# Side-chain replacements in a minibinder against a Halobacteriales thioredoxin

The starting design is a 69-residue minibinder whose second and third helices rest against surface loops of its target, a thiol reductase thioredoxin from unclassified Halobacteriales. All structures and binding outcomes here are computed, not measured.

Target sequence: MTVTLKDFYADWCGPCKTQDPILEDLSEEWTDVEFEKVNVDEQQDVANEYQVRSLPTLVVENDDGIVERFVGVTQAEDIEAAFEKAGA

Starting binder: GNGKVSEEEIEAFYKKYPEYKGLFNFAYNEVKEENPEDVDEYAEDHLKNFIPDEEAREELKKLIVKALQ

Co-folded model of the target and the binder:
């Protein structure tokens, strides 16, 4: 089971900068989770596919699909619970 | 399209506020998809998340409102 966190962001997104260190710390701890950054200005088709309407948006998914979606700055505890739910 | 807003008007905003390059397209599309009853109020609330500078926020909001007319 592959668990991925998609981090939808943009360079103009101030709250995304608050989210970044939380995700960096998680990536050091959860080495079996794939952390993918999606710049919505560069990958608009991906952002549209995931119906991203505000930033930051985090999507935790596995081989079966989307497990959890977070809009806004999200604390590590909630993200970790989503990783466990996804099978990481 | 952007309705009655030209590319030159959008580029002028980005030249004045380069830190917000790209934001017009994202916000315009979000407001258009939401299709709110009060576009001005909805855009103001949405843009406050990304633009703390009131002058810059007002300028971009006006472009979005104009584009949706």
């Amino acid at each position: 089971m592959t668990v991925t966190l998609k981090d939808f962001y943009a360079d103009w997104c101030g709250p995304c900068k608050t989210q970044d260190p939380i995700l960096e710390d998680l990536s050091e701890e959860w080495t079996d989770v794939e952390f993918e950054k999606v710049n919505v200005d560069e990958q608009q088709d991906v952002a549209n596919e995931y119906q991203v309407r505000s930033l930051p948006t985090l999507v935790v998914e596995n081989d079966d699909g989307i497990v959890e979606r977070f809009v806004g700055v999200t604390q590590a505890e909630d993200i970790e619970a989503a990783f466990e739910k996804a099978g990481a | 399209g952007n309705g009655k807003v030209s590319e030159e008007e959008i580029e002028a905003f980005y030249k004045k506020y380069p830190e917000y390059k790209g934001l017009f397209n994202f916000a315009y599309n979000e407001v258009k998809e939401e299709n709110p009853e009060d576009v001005d109020e909805y855009a103001e609330d949405h843009l406050k998340n990304f633009i703390p500078d009131e002058e810059a926020r007002e300028e971009l909001k006006k472009l979005i409102v104009k584009a949706l007319q």

Binder L23 and F26, on helix 2, and F50, on helix 3, gather around target W12. Further along helix 2, binder E30 and E34 form salt bridges with target R53. Each round modifies the baseline, meaning the best design so far.

## Round 1: E30W

Binder E30 lies against target R53 and pairs with its charge. With tryptophan swapped in, the design ends up a far weaker predicted binder. No reliable bound arrangement emerges, plausibly because a bulky neutral ring cannot replace the salt bridge.

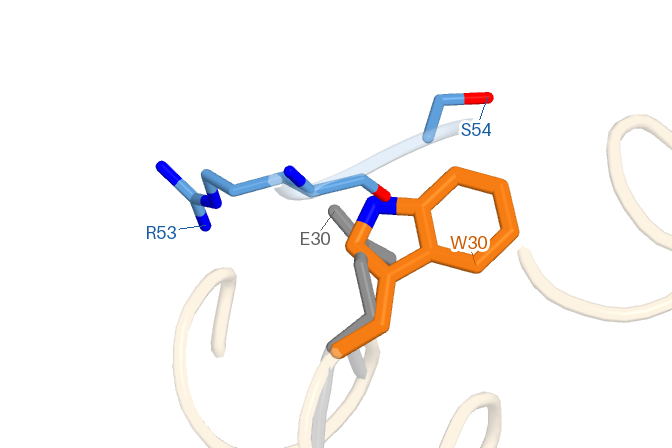
E30W overlaid on the earlier pose, with the old side chain gray, the new one orange, and target R53 and S54 blue. Dashes in these pictures mark polar contacts in a single prediction; only those that persist from model to model count as bonds in the text.

## Round 2: F50W

Binder F50 contacts target W12, C13 and L55. On this prediction, F50W would make binding weaker. Tryptophan keeps those partners and adds target P15, but binder E30 loses its salt bridge to R53. The larger ring may shift how the binder sits.

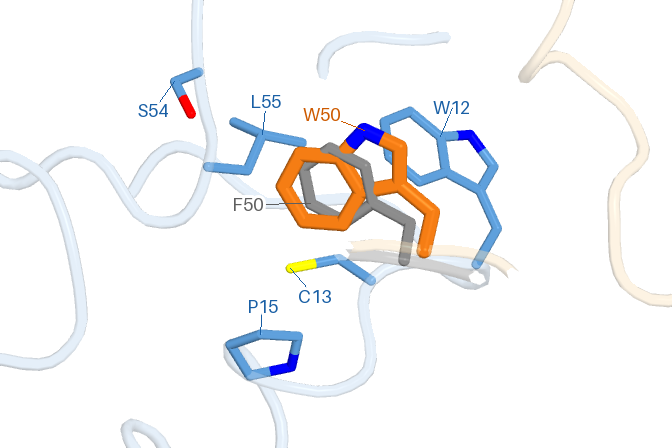
F50W with target W12, C13, P15 and L55.

## Round 3: H46V

Binder H46, on helix 3, only grazes target R53 and S54. H46V is predicted to render the binder far more potent at binding, and it becomes the baseline. Valine makes no lasting target contact, so contacts do not explain the gain. A nonpolar side chain may suit this edge of the interface better.

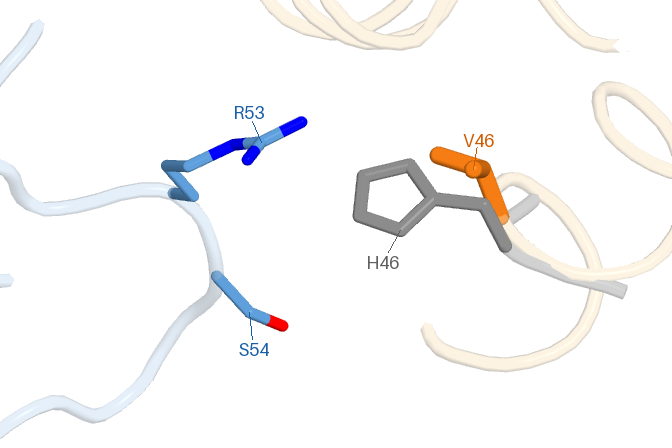
H46V with target R53 and S54.

## Round 4: Y20I

Binder Y20 sits in a loop and brushes target W12. The predicted affinity of the Y20I variant comes out far behind the baseline. Isoleucine does settle against W12, so the cost may lie in losing the tyrosine's support for the binder's own loop.

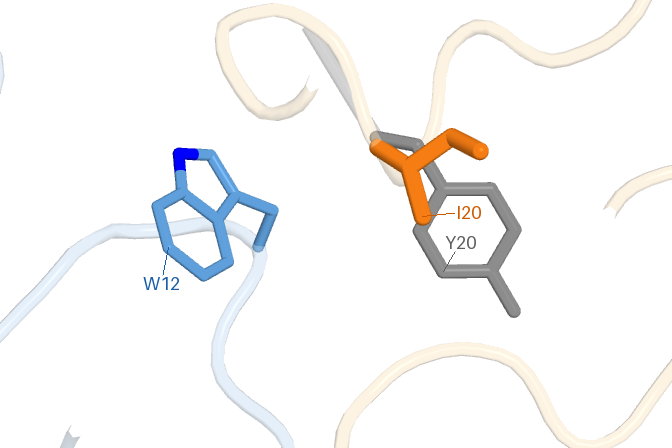
Y20I with target W12.

## Round 5: K21R/F26Q/E30D

Binder loop residue K21 skims target W12 and D41, F26 nestles among W12, V40, R53, S54 and L55, and E30 pairs with R53. When these replacements enter the baseline, modelled binding declines sharply. The binder has no dependable placement. Losing the ring and shortening the acid are likely causes, though their effects cannot be separated.

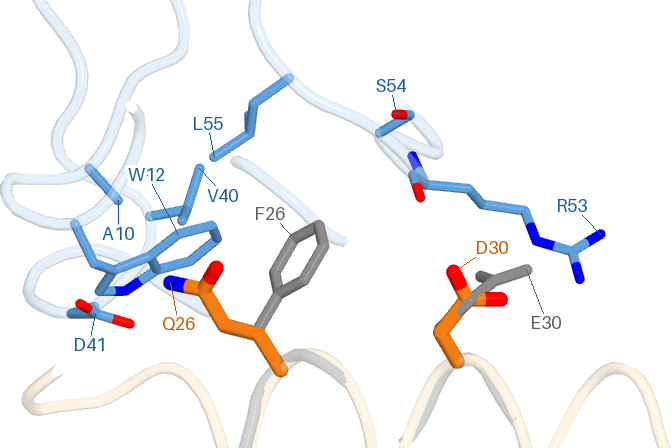
F26Q and E30D overlaid on the earlier pose, with target W12, V40, R53 and L55.

## Round 6: L23F/F26D/E33R

On binder helix 2, L23 leans on target W12, F26 spans the patch from W12 to L55, and E33 lightly touches R53. Computed affinity worsens greatly with this set, and the bound position becomes uncertain. An acid in a largely hydrophobic site and a positive charge near R53 could both hurt, as could extra bulk at position 23.

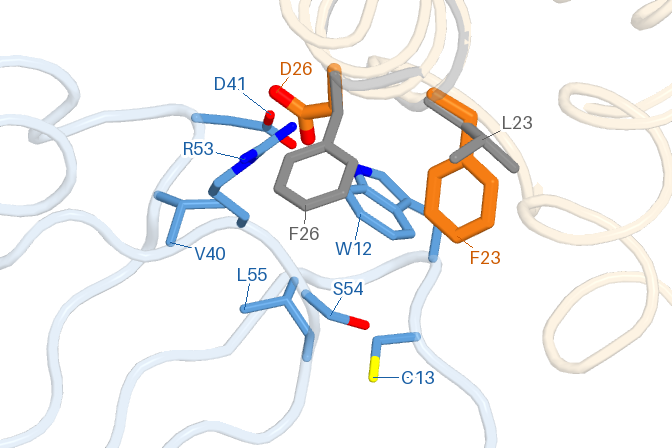
F26D and L23F overlaid on the earlier pose, with target W12, V40, R53 and L55.

## Round 7: N49F

Binder N49, on helix 3, makes glancing contact with target P15 and S54. Swap in N49F and the predicted binding ends up much weaker. The ring rests on P15, but that contact apparently does not offset the cost of a large hydrophobic group at this rim position.

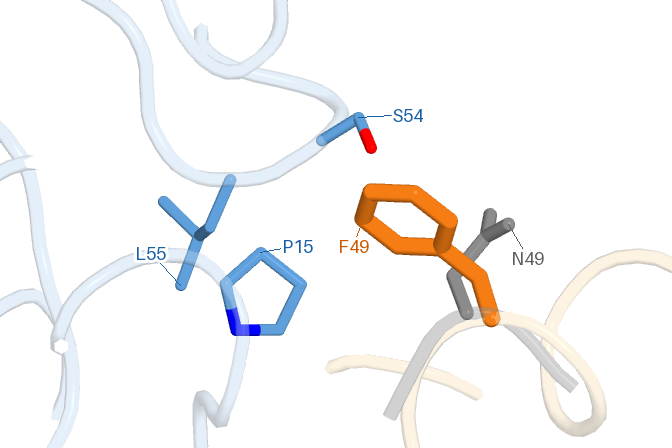
N49F with target P15, S54 and L55.

## Round 8: F50Y

Binder F50 sits against target W12, C13 and L55. By this prediction, F50Y would strengthen binding, and it joins H46V in the baseline. Tyrosine preserves the packing and adds a hydrogen bond to the backbone of target L55. Its hydroxyl probably supplies a polar anchor without the bulk of tryptophan.

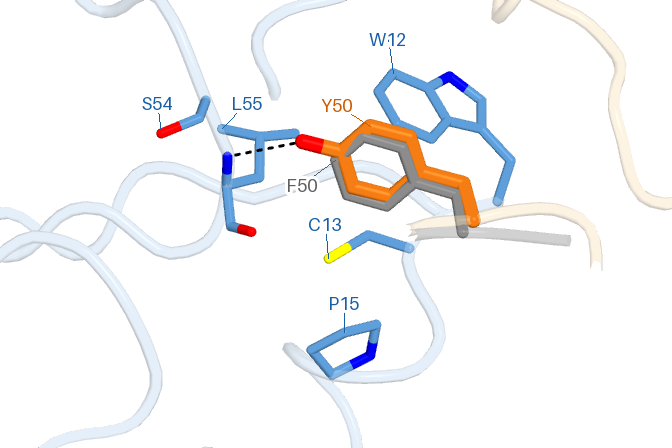
F50Y with target W12, C13, P15 and L55.

## Round 9: Y20I

In the H46V/F50Y baseline, binder Y20 still only brushes target W12. Y20I is expected to leave the binder less potent at binding. Isoleucine again packs against W12, and a loss in both backgrounds suggests that tyrosine has a role beyond target contact.

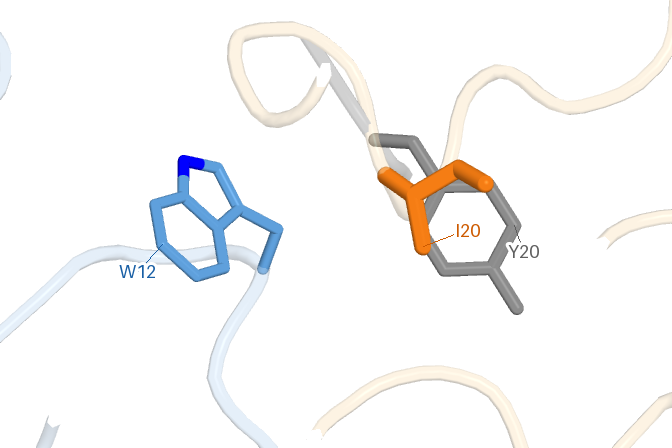
Y20I beside target W12.

## Round 10: D40E/V46Q/Y50F

On binder helix 3, D40 and V46 have no persistent target partner, while Y50 contacts target W12, C13 and L55 and bonds to the L55 backbone. The variant's computed affinity comes out far behind the baseline. E40 and Q46 remain unengaged, and F50 keeps the packing and reaches P15 but lacks the hydrogen bond. That loss and a polar residue at position 46 may both contribute.

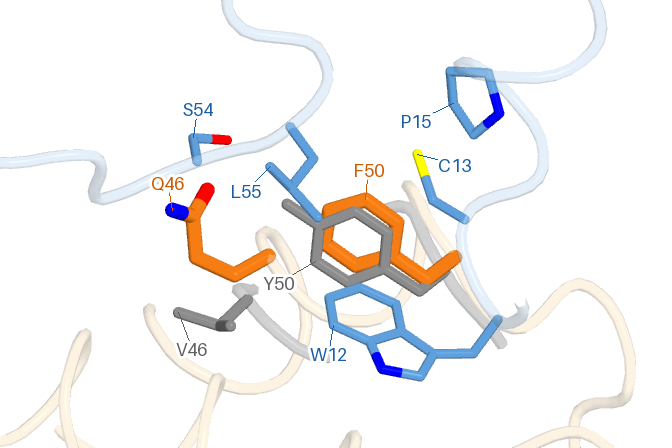
Y50F and V46Q with target W12, C13, P15 and L55.

## Round 11: F26S/E30D/E34D

Binder F26 covers the patch around target W12, V40 and L55, while E30 and E34 pair with R53. When these replacements are introduced, predicted binding falls steeply. No convincing complex forms in the model. Serine probably leaves the patch unfilled and the shorter acids may reach R53 poorly, but no single cause is isolated.

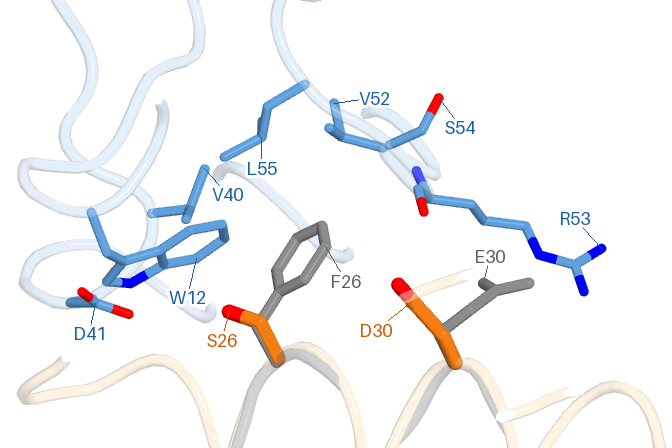
F26S and E30D overlaid on the earlier pose, with target W12, V40, R53 and L55.

## Round 12: N35D

Binder N35 lies in a loop without sustained target contact. With N35D, predicted affinity is roughly maintained, and the baseline keeps N35. Aspartate also finds no partner, which likely explains why the added charge matters little.

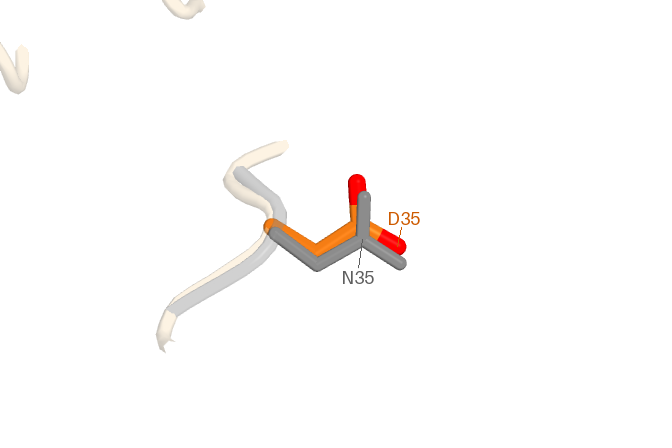
N35D, with no target residue near enough to draw.

## Round 13: F26M

Binder F26 touches target W12, V40, R53, S54 and L55. With methionine swapped in, the design ends up a much weaker binder in the model. M26 retains these partners except S54. A flexible chain probably covers this surface less well than a flat, rigid ring.

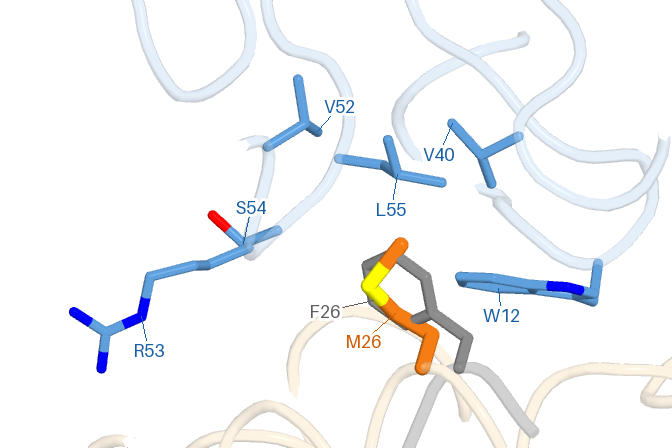
F26M with target W12, V40, R53, S54 and L55.

## Round 14: K32R

Binder K32, on helix 2, does not consistently meet the target. On this prediction, K32R would make binding about the same, so it is not retained. Arginine keeps the charge and likewise stays unengaged, which probably leaves the interface undisturbed.

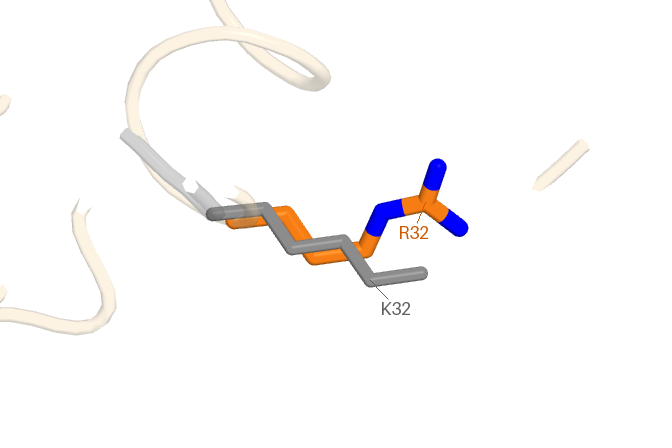
K32R, with no target residue within drawing range.

## Round 15: E34V

Binder E34 forms a salt bridge with target R53. E34V is predicted to render the binder less potent at binding than the baseline. Valine has no stable target contact, suggesting that the lost charge pair contributes even with E30 present.

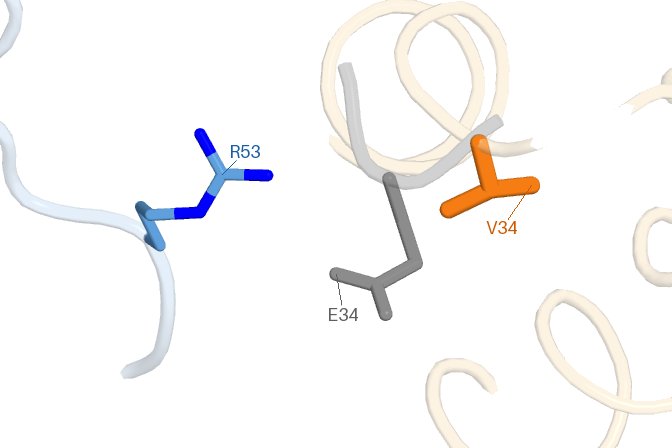
E34V with target R53.

## Round 16: F26Y

The ring of binder F26 meets target W12, V40 and the stretch from R53 to L55. The modelled affinity of F26Y comes out behind the baseline. Tyrosine holds W12, V40 and L55 but no longer packs against R53 or S54. Accommodating the hydroxyl may displace the ring.

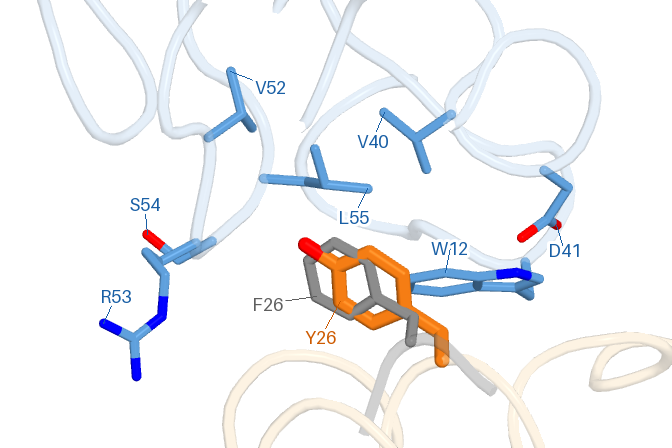
F26Y with target W12, V40, R53, S54 and L55.

## Round 17: L23F

Binder L23 rests on target W12. When L23F is introduced alone, predicted binding declines sharply. Phenylalanine still contacts W12, but binder E30 stops packing against target R53. The larger side chain may nudge helix 2 out of position.

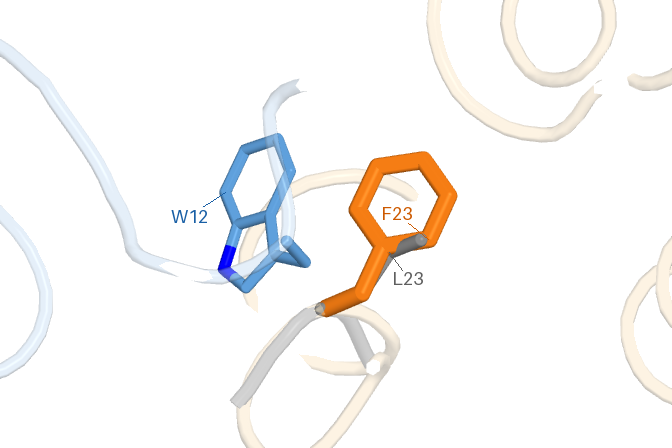
L23F with target W12.

## Round 18: E19R/V46F/N49Q

Binder loop residue E19 grazes target D11 and W12, V46 has no regular partner, and N49 skims P15. Computed affinity improves with this set, which becomes the baseline. The resulting contacts are all faint: R19 with D11 and W12, F46 with R53 and S54, and Q49 with P15 and S54. A positive charge near acidic D11 could help, as could fuller coverage around S54, but no replacement can be credited individually.

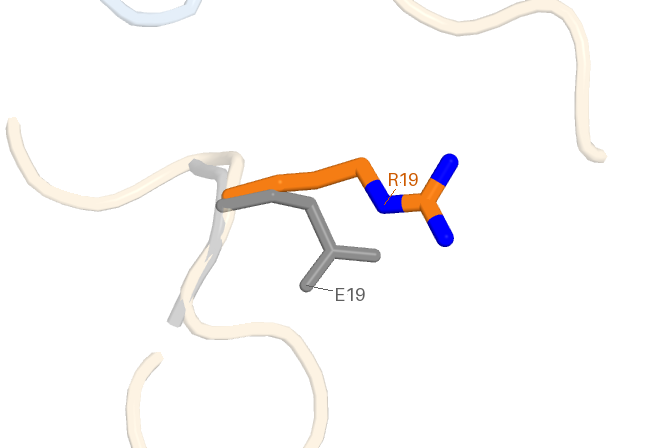
E19R, with no target residue close enough to show.

## The E19R/H46F/N49Q/F50Y design

The best design overall carries E19R/H46F/N49Q/F50Y relative to the start and is predicted to bind far more strongly. Its confidently modelled interface keeps the original packing and salt bridges, adds the Y50 hydrogen bond, and brings binder E33 against target R53.

Final binder: GNGKVSEEEIEAFYKKYPRYKGLFNFAYNEVKEENPEDVDEYAEDFLKQYIPDEEAREELKKLIVKALQ

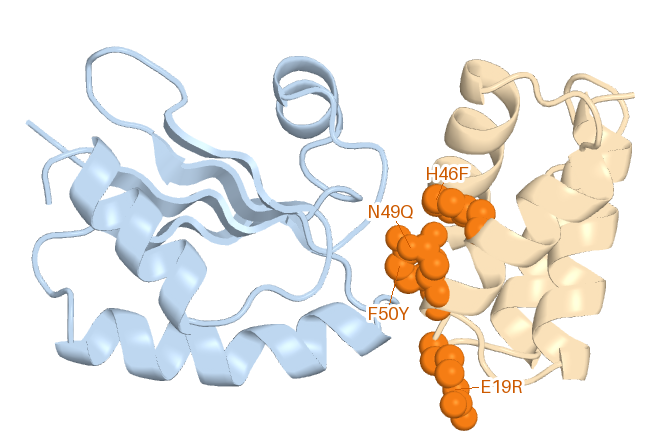
The final complex, with the target pale blue, the binder pale orange, and side chains that differ from the start as orange spheres.

## What this target wants from a binder

The predictions favor a closely fitted hydrophobic cluster around target W12 and L55. That means leucine at binder position 23, phenylalanine at 26, and tyrosine at 50, where it can hydrogen-bond to the L55 backbone. They also favor glutamates at binder positions 30 and 34 to pair with target R53.

At the binder's rim, the predictions support keeping Y20 and using a nonpolar residue at 46, while R19, F46 and Q49 are supported only as a set. Conservative replacements at 32 and 35 make little difference.

The changes to avoid, on these predictions, are extra bulk at 23 or 50, a flexible or more polar side chain at 26, phenylalanine at 49, and removal of either salt-bridging acid. Added contact is not enough by itself: Y20I, N49F and F50W each gain packing against the target yet lower predicted affinity.